User: The target is a PIN domain-containing protein from Gammaproteobacteria, and the binder is a nanobody.
Target sequence: MTQAQWVVDASALLAAIHNEPGGTYVQQSIDHCVISAVNWSEVLQKLDKSGVEVNKIDTSLKALGLTVTNFTEEDAHLSASLWATCKVLGLSLADRACLATAIRLRTKVITADHAWKKLEIDIQIHLIR
Starting binder sequence: QVQLVETGGGLVQAGGSLRLSCAASGRTFSDLAMAWFRQAPGTEREFVALIMRFGKTKYADSVKGRFVISRDNDKNMAYLQMNSLKSEDTAIYYCGATDRIIFSPRIPPETFAYWGQGTQVTVSS

In silico complex, binder last:
Amino acid sequence: MTQAQWVVDASALLAAIHNEPGGTYVQQSIDHCVISAVNWSEVLQKLDKSGVEVNKIDTSLKALGLTVTNFTEEDAHLSASLWATCKVLGLSLADRACLATAIRLRTKVITADHAWKKLEIDIQIHLIR
Amino acid sequence: QVQLVETGGGLVQAGGSLRLSCAASGRTFSDLAMAWFRQAPGTEREFVALIMRFGKTKYADSVKGRFVISRDNDKNMAYLQMNSLKSEDTAIYYCGATDRIIFSPRIPPETFAYWGQGTQVTVSS
């Protein structure tokens, strides 16, 4: 049987890493979480900026079951197609990479960004807080 | 593998109301996005309204504020409530369904794999 998976953006994963409000949901389900390599780079950049040893976090989260998935050519096409829907909310290319990944995997997305509730997209948006 | 049957069409005077129904069968209804399109003689099929699997809706500008799309997953039904009808609303109305994920603001008919046979709506002056 295939284990259920869902996509997290950088905000949701950082909330789990830093024990922010709502981060427990992601912590308790980390082995179900998939993150795009694009959003993974955002997480790693913020951790490096704050002095965290990035390689230890990378190893630890993957050992707990986090999946990092590549940004594919299909994701590039989906991200481009998402621009019109996302631009009115100011969502970045990285945000569209996250949404593209959720479309490709046909699953929900987990975020801390309340702006995503306004998206006119047929994907389930789960707000951690 | 999905069958769609529209009902509720008919003749109505301008300013009146009509409610269209679309009964779906053959597949889990909650997995489908549902839409209404319409076609007047000599024209292309035109987008009217969409309701996504998780309840978000979109409308053509020409019907915003007058038409309301809804769904009842327990009854496998989609509905189009049409209020303040105008003569230019006269058309055959088609129910469409897709299991594709909707994420673009443009909703061309090619998005939808399944169609009903249509129901005539005629708005008289």
Where does the binder sit, and how are edits judged?

Expert: It sits on a patch built from two kinds of surface. Target helices supply a mostly greasy area: Leu78, Ser81, Leu82, Ala84, Thr85 and Ile103. Target loops supply Arg106 and the stretch from Leu119 to Gln124, where acidic Glu120 and Asp122 alternate with greasy Ile121 and Ile123. The binder's CDR2 lies mainly along that stretch, while CDR3 reaches both surfaces. Each edit is tried on the working design, meaning the best one so far, and is kept only if it is predicted to do better. The structures and the binding outcomes are computer estimates; nothing here has been measured.

User: Start with CDR3. Does S104E reduce binding to the target?

Expert: No, it is predicted to increase it, so Glu104 joins the working design. The binder's Ser104 makes only slight contact with the target's Thr85. Glu104 instead rests against Ser81. The likely reason is reach: a longer side chain can touch a surface that serine can't. No charged partner shows up among its contacts.

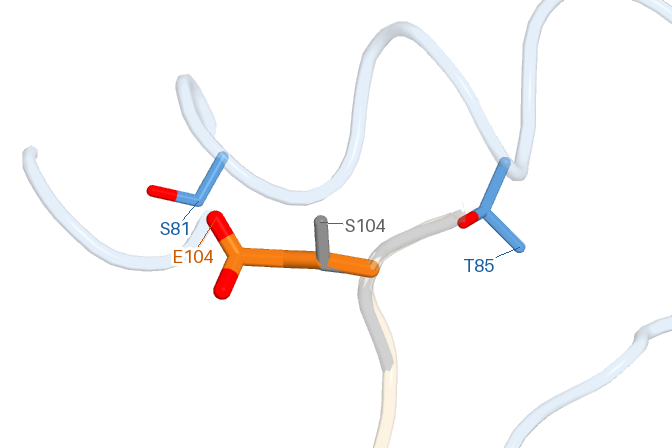
S104E in close-up, with the old side chain in gray, the new one in orange and the target's Ser81 and Thr85 in blue. Only one of the repeated predictions is pictured each time, with dashes for its possible hydrogen bonds; a bond that most other predictions lack is treated as absent in the text.

User: Next to it is Phe103. Classify the effect of F103Y on binding to the target as increased, decreased, or unchanged.

Expert: Increased, by prediction, and Tyr103 is carried forward. Phe103 sits among the target's Leu78, Ser81, Leu82, Ile103 and Ile121, and its backbone hydrogen-bonds to Thr85. Tyr103 keeps all of this. The one listed gain is elsewhere: the backbone of the binder's Phe54 now hydrogen-bonds to Asp122. The contacts show no new bond from tyrosine's hydroxyl, so the cause stays open.

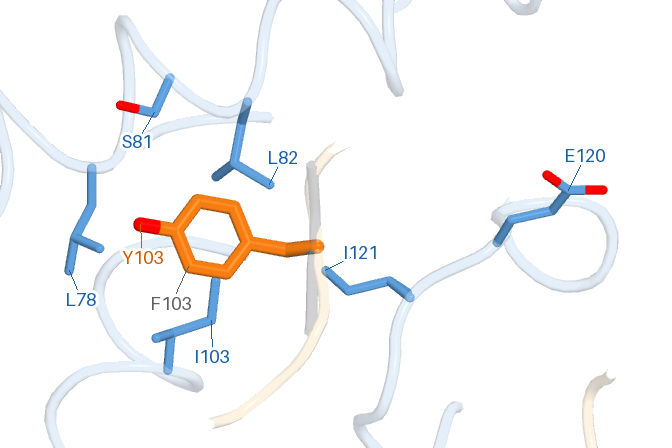
F103Y in close-up, with the target's Leu78, Ser81, Leu82, Ile103, Glu120 and Ile121.

User: How does Y103I alter the way the binder recognises the target?

Expert: Recognition worsens greatly in the prediction, and Tyr103 stays. Tyrosine's contacts with the greasy helix residues and Ile121 can't be traced in the variant, because the model no longer settles on a reliable placement for the binder. Isoleucine is greasy too, so the missing aromatic ring is the probable problem.

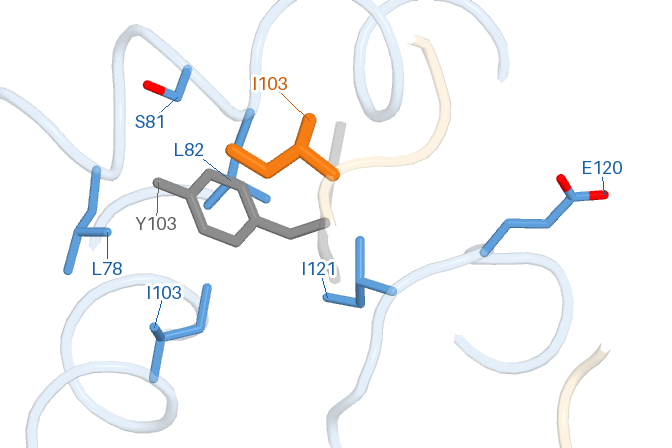
Y103I in close-up, with the target's Leu78, Ser81, Leu82, Ile103, Glu120 and Ile121.

User: Moving to CDR2, is M52K harmful or helpful?

Expert: Harmful, apparently, and by a large margin in the prediction; the working design keeps Met52. That methionine lies against the target's Glu120, Ile121 and Asp122. With Lys52, the modelled complex loses any dependable arrangement. Lysine's positive charge might have been expected to suit the two acids, but it seems not to make up for losing a greasy side chain beside Ile121.

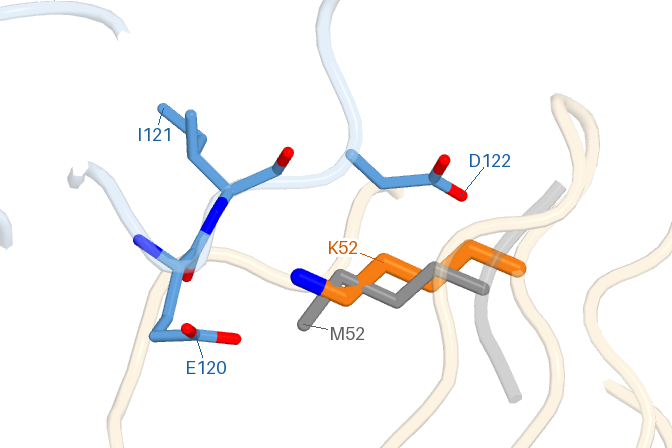
M52K in close-up, with the target's Glu120, Ile121 and Asp122.

User: Back at position 103, is the Y103L variant a stronger binder than the working design?

Expert: No, it is predicted to be far weaker, and Tyr103 remains. Tyrosine's place among Leu78, Ser81, Leu82, Ile103 and Ile121 has no trustworthy counterpart here, since the variant's pose is uncertain. Leucine is greasy and fairly large but has no ring, which again suggests that this pocket favors an aromatic side chain.

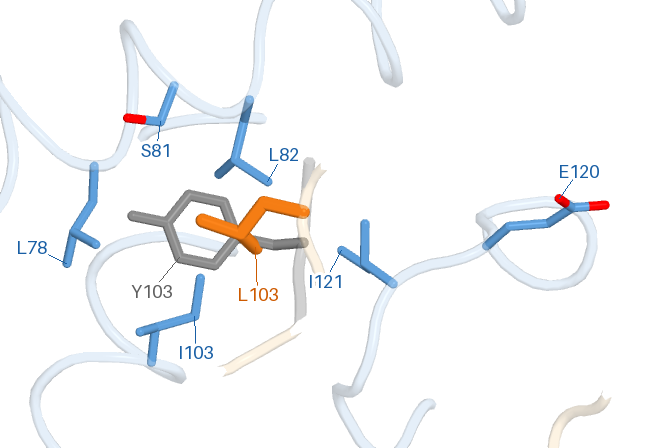
Y103L in close-up, with the target's Leu78, Ser81, Leu82, Ile103, Glu120 and Ile121.

User: Ala33 is in CDR1. Does A33H reduce binding to the target?

Expert: Yes, the prediction is a large reduction, and Ala33 is retained. Alanine only grazes the target's Asp122. The histidine variant gives no pose firm enough to read contacts from. Histidine is much bulkier than alanine, so crowding is a reasonable guess.

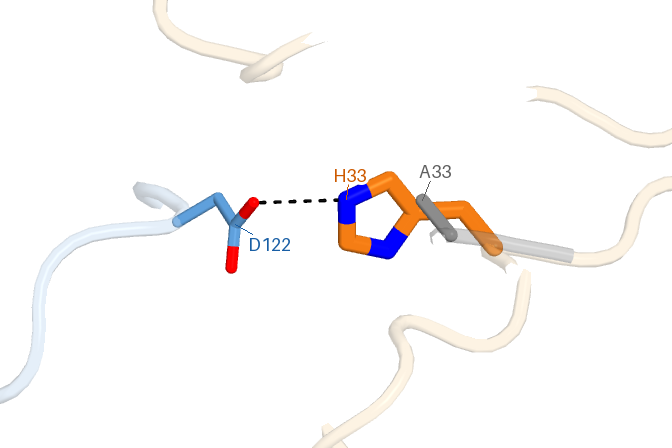
A33H in close-up, with the target's Asp122.

User: Classify the effect of M52F on binding to the target as increased, decreased, or unchanged.

Expert: Decreased, according to the prediction, so Met52 stays. Phe52 still touches Glu120, Ile121 and Asp122, just as methionine does. What disappears is nearby: the hydrogen bond from Phe54's backbone to Asp122. A stiff aromatic ring may fit less easily here than a flexible methionine.

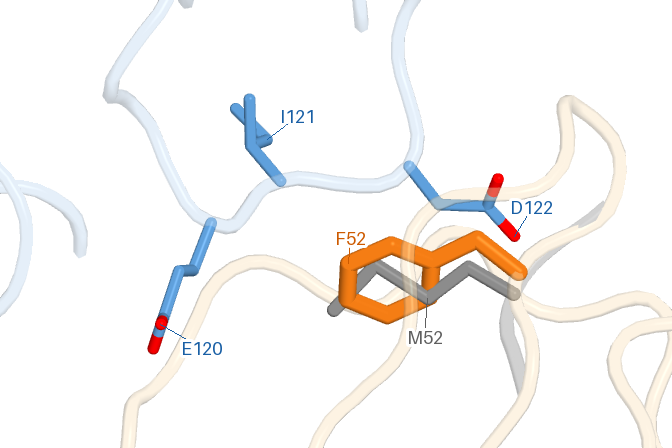
M52F in close-up, with the target's Glu120, Ile121 and Asp122.

User: How does Y103N alter the way the binder recognises the target?

Expert: Recognition is predicted to become much worse, and the working design is unchanged. Tyr103 fills a largely greasy pocket lined by Leu78, Leu82, Ile103 and Ile121, whereas the Asn103 variant has no clear predicted placement. Asparagine is small and polar and has no ring, a poor match for such surroundings.

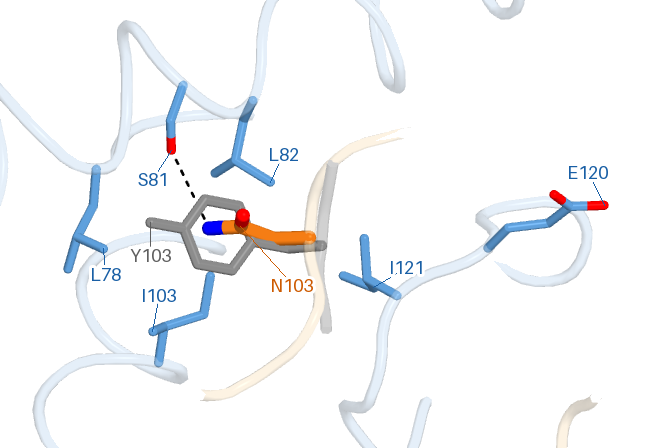
Y103N in close-up, with the target's Leu78, Ser81, Leu82, Ile103, Glu120 and Ile121.

User: Is A33S harmful or helpful?

Expert: Harmful, apparently, as the predicted binding is weaker; Ala33 stays. Ser33 does gain a hydrogen bond to the target's Asp122, which alanine can't make, and Glu104 now rests on Ser81. Yet Phe54's backbone loses its own bond to Asp122. The new polar contact probably doesn't repay that disturbance.

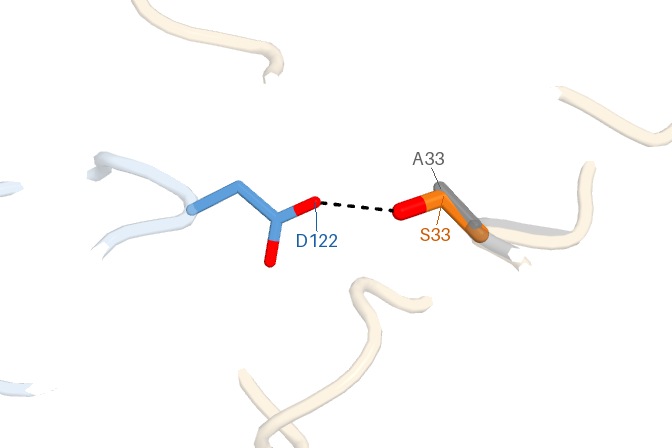
A33S in close-up, with the target's Asp122.

User: In CDR3, is the I101V variant a stronger binder than the working design?

Expert: No, it is predicted to be weaker, and Ile101 is kept. Isoleucine touches the target's Ile103, Arg106, Asp122 and Ile123. Valine holds on to three of these but loses Arg106. Valine is slightly smaller, so it probably fills the space less fully.

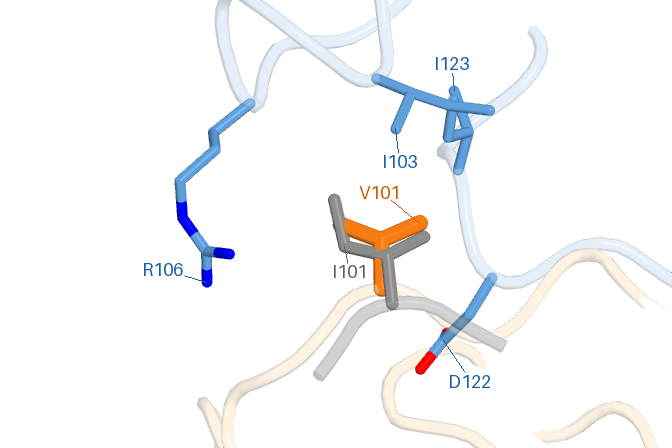
I101V in close-up, with the target's Ile103, Arg106, Asp122 and Ile123.

User: Does R53N, in CDR2, reduce binding to the target?

Expert: Yes, by a wide margin in the prediction, so Arg53 stays. Arg53 forms a salt bridge with the target's Asp122, and its side chain also hydrogen-bonds to that residue's backbone. Its own backbone bonds to Asp122 as well. It does all this despite lying near Arg106, which has the same charge. Asn53 yields no reliable pose. Asparagine is neutral and can't form the salt bridge, which likely accounts for much of the loss.

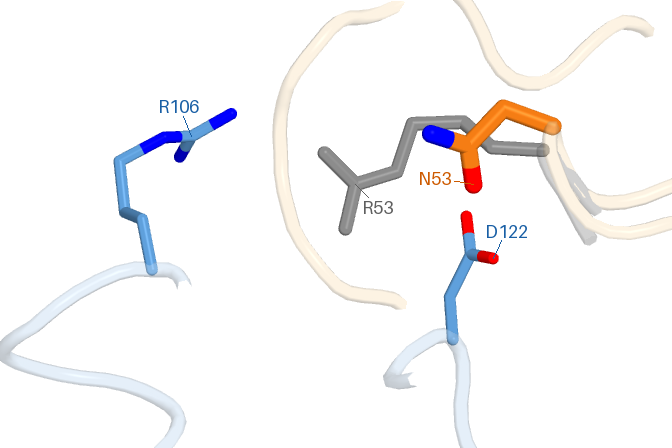
R53N in close-up, laid onto the earlier design's pose, with the target's Arg106 and Asp122.

User: Classify the effect of K56G on binding to the target as increased, decreased, or unchanged.

Expert: Decreased, in the prediction, and Lys56 is retained. The lysine side chain hydrogen-bonds to the backbone of the target's Lys117 and Leu119, and also lies against Leu119. Gly56 keeps no lasting contact, and Phe54's backbone bond to Asp122 goes too. Glycine has no side chain to replace what lysine does.

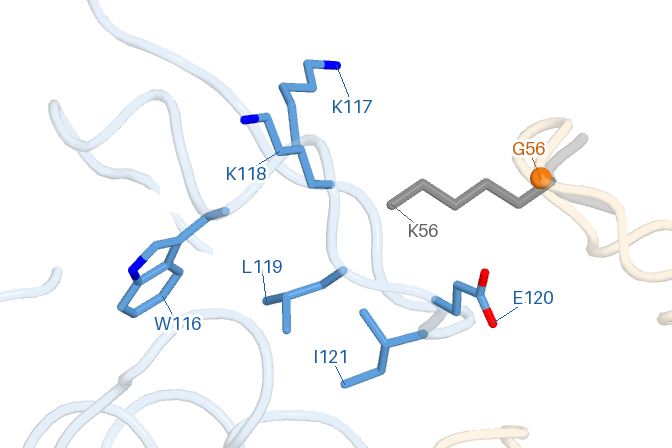
K56G in close-up, with the target's Trp116, Lys117, Lys118, Leu119, Glu120 and Ile121.

User: How does F54I alter the way the binder recognises the target?

Expert: Recognition improves in the prediction, and Ile54 enters the working design. Phe54 touches the target's Ile123 and Gln124, and its backbone bonds to Asp122. Ile54 keeps the backbone bond and the contact with Ile123, but trades Gln124 for Asp122. Nearby, Lys56 swaps its bond to the backbone of Lys117 for one to that of Ile121. A compact greasy side chain may simply suit this spot better than a broad ring.

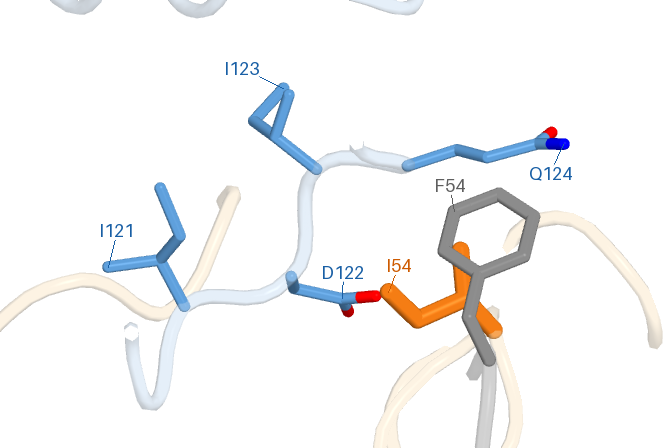
F54I in close-up, with the target's Ile121, Asp122, Ile123 and Gln124.

User: Is I101Y harmful or helpful?

Expert: Harmful, apparently, with much weaker binding predicted; Ile101 stays. Tyr101 gains a hydrogen bond to the backbone of the target's Arg106 and still touches Arg106 and Ile123, but contact with Ile103 and Asp122 is gone. Two CDR2 bonds also vanish: Arg53's side chain to the backbone of Asp122, and Lys56's to that of Ile121. Tyrosine is probably too large here.

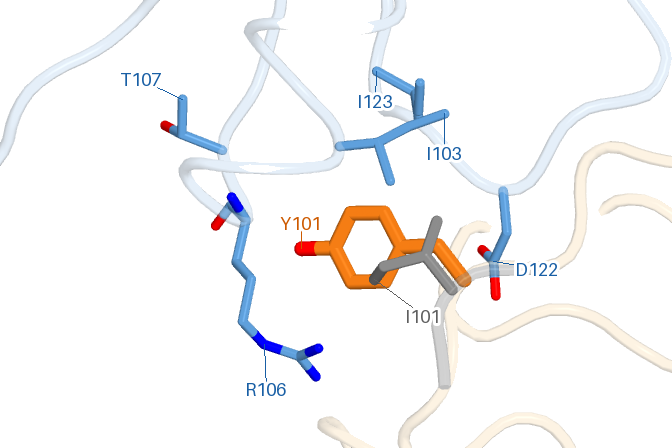
I101Y in close-up, with the target's Ile103, Arg106, Thr107, Asp122 and Ile123.

User: Is the A33N variant a stronger binder than the working design?

Expert: No, the prediction makes it far weaker, and Ala33 remains. Asn33 hydrogen-bonds to the target's Asp122, and Glu104 again reaches Ser81. However, the backbones of Arg53 and Ile54 both lose their bonds to Asp122. One new polar contact seems a poor exchange for two lost ones.

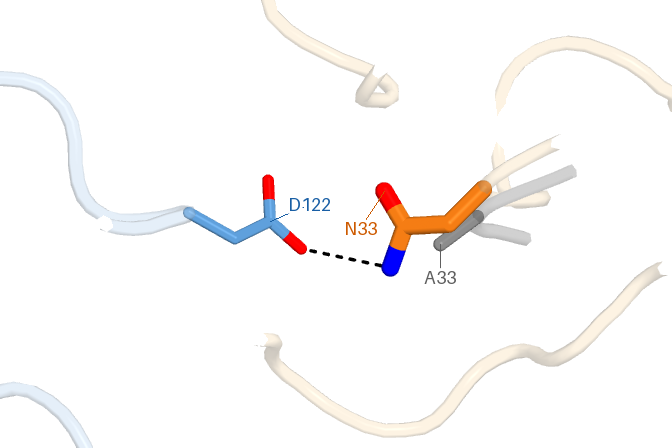
A33N in close-up, with the target's Asp122.

User: Does D99T, in CDR3, reduce binding to the target?

Expert: No, predicted binding holds about level, and the working design keeps Asp99. Asp99 meets the target through its backbone, which hydrogen-bonds to Arg106, and Thr99 does the same. Since that bond doesn't depend on the side chain, the swap probably matters little.

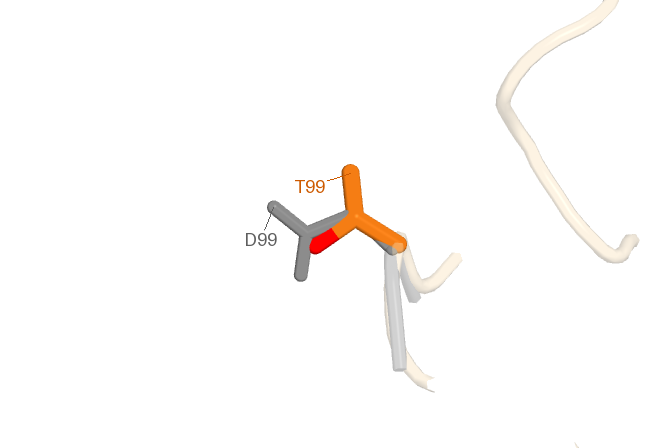
D99T in close-up, with no target residue close enough to be drawn.

User: Which design comes out best overall?

Expert: The one carrying S104E, F103Y and F54I, which is predicted to bind far better than the starting nanobody.
Best design's sequence: QVQLVETGGGLVQAGGSLRLSCAASGRTFSDLAMAWFRQAPGTEREFVALIMRIGKTKYADSVKGRFVISRDNDKNMAYLQMNSLKSEDTAIYYCGATDRIIYEPRIPPETFAYWGQGTQVTVSS

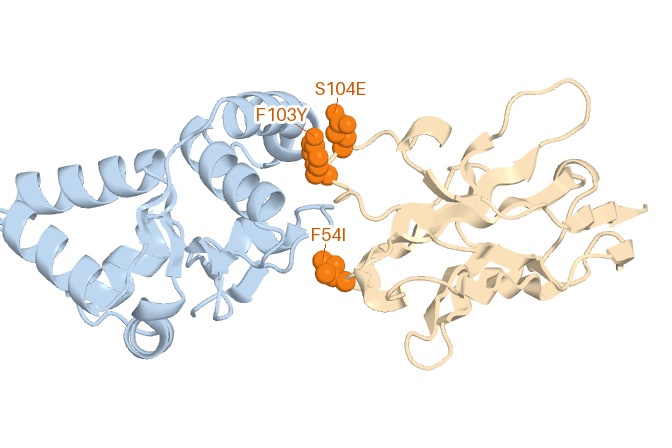
The whole complex, with the target in pale blue, the binder in pale orange and the side chains that differ from the start as orange spheres.

User: What does this target want from a binder?

Expert: The predictions favor an aromatic side chain at position 103, set among the greasy helix residues and Ile121. Tyrosine does better than phenylalanine, while isoleucine, leucine and asparagine all do far worse. Position 101 favors isoleucine: valine falls short, and tyrosine costs much more.

Along the acidic loop, Arg53 appears valuable for its charge pairing with Asp122, and Lys56 for its reach to the loop's backbone. Position 52 favors flexible, uncharged methionine over lysine or phenylalanine, and position 54 favors isoleucine over phenylalanine. Position 33 is best left as small, nonpolar alanine; serine and asparagine both gain a bond to Asp122 and still lose ground.

Two points need caution. Glu104 helps when introduced, but its contact with Ser81 isn't among the steady ones in the best design, so its role is unclear. At position 99, threonine does as well as aspartate, so the side chain there looks open to change. Above all, the predictions warn against gaining one polar contact at the expense of the backbone bonds to Asp122.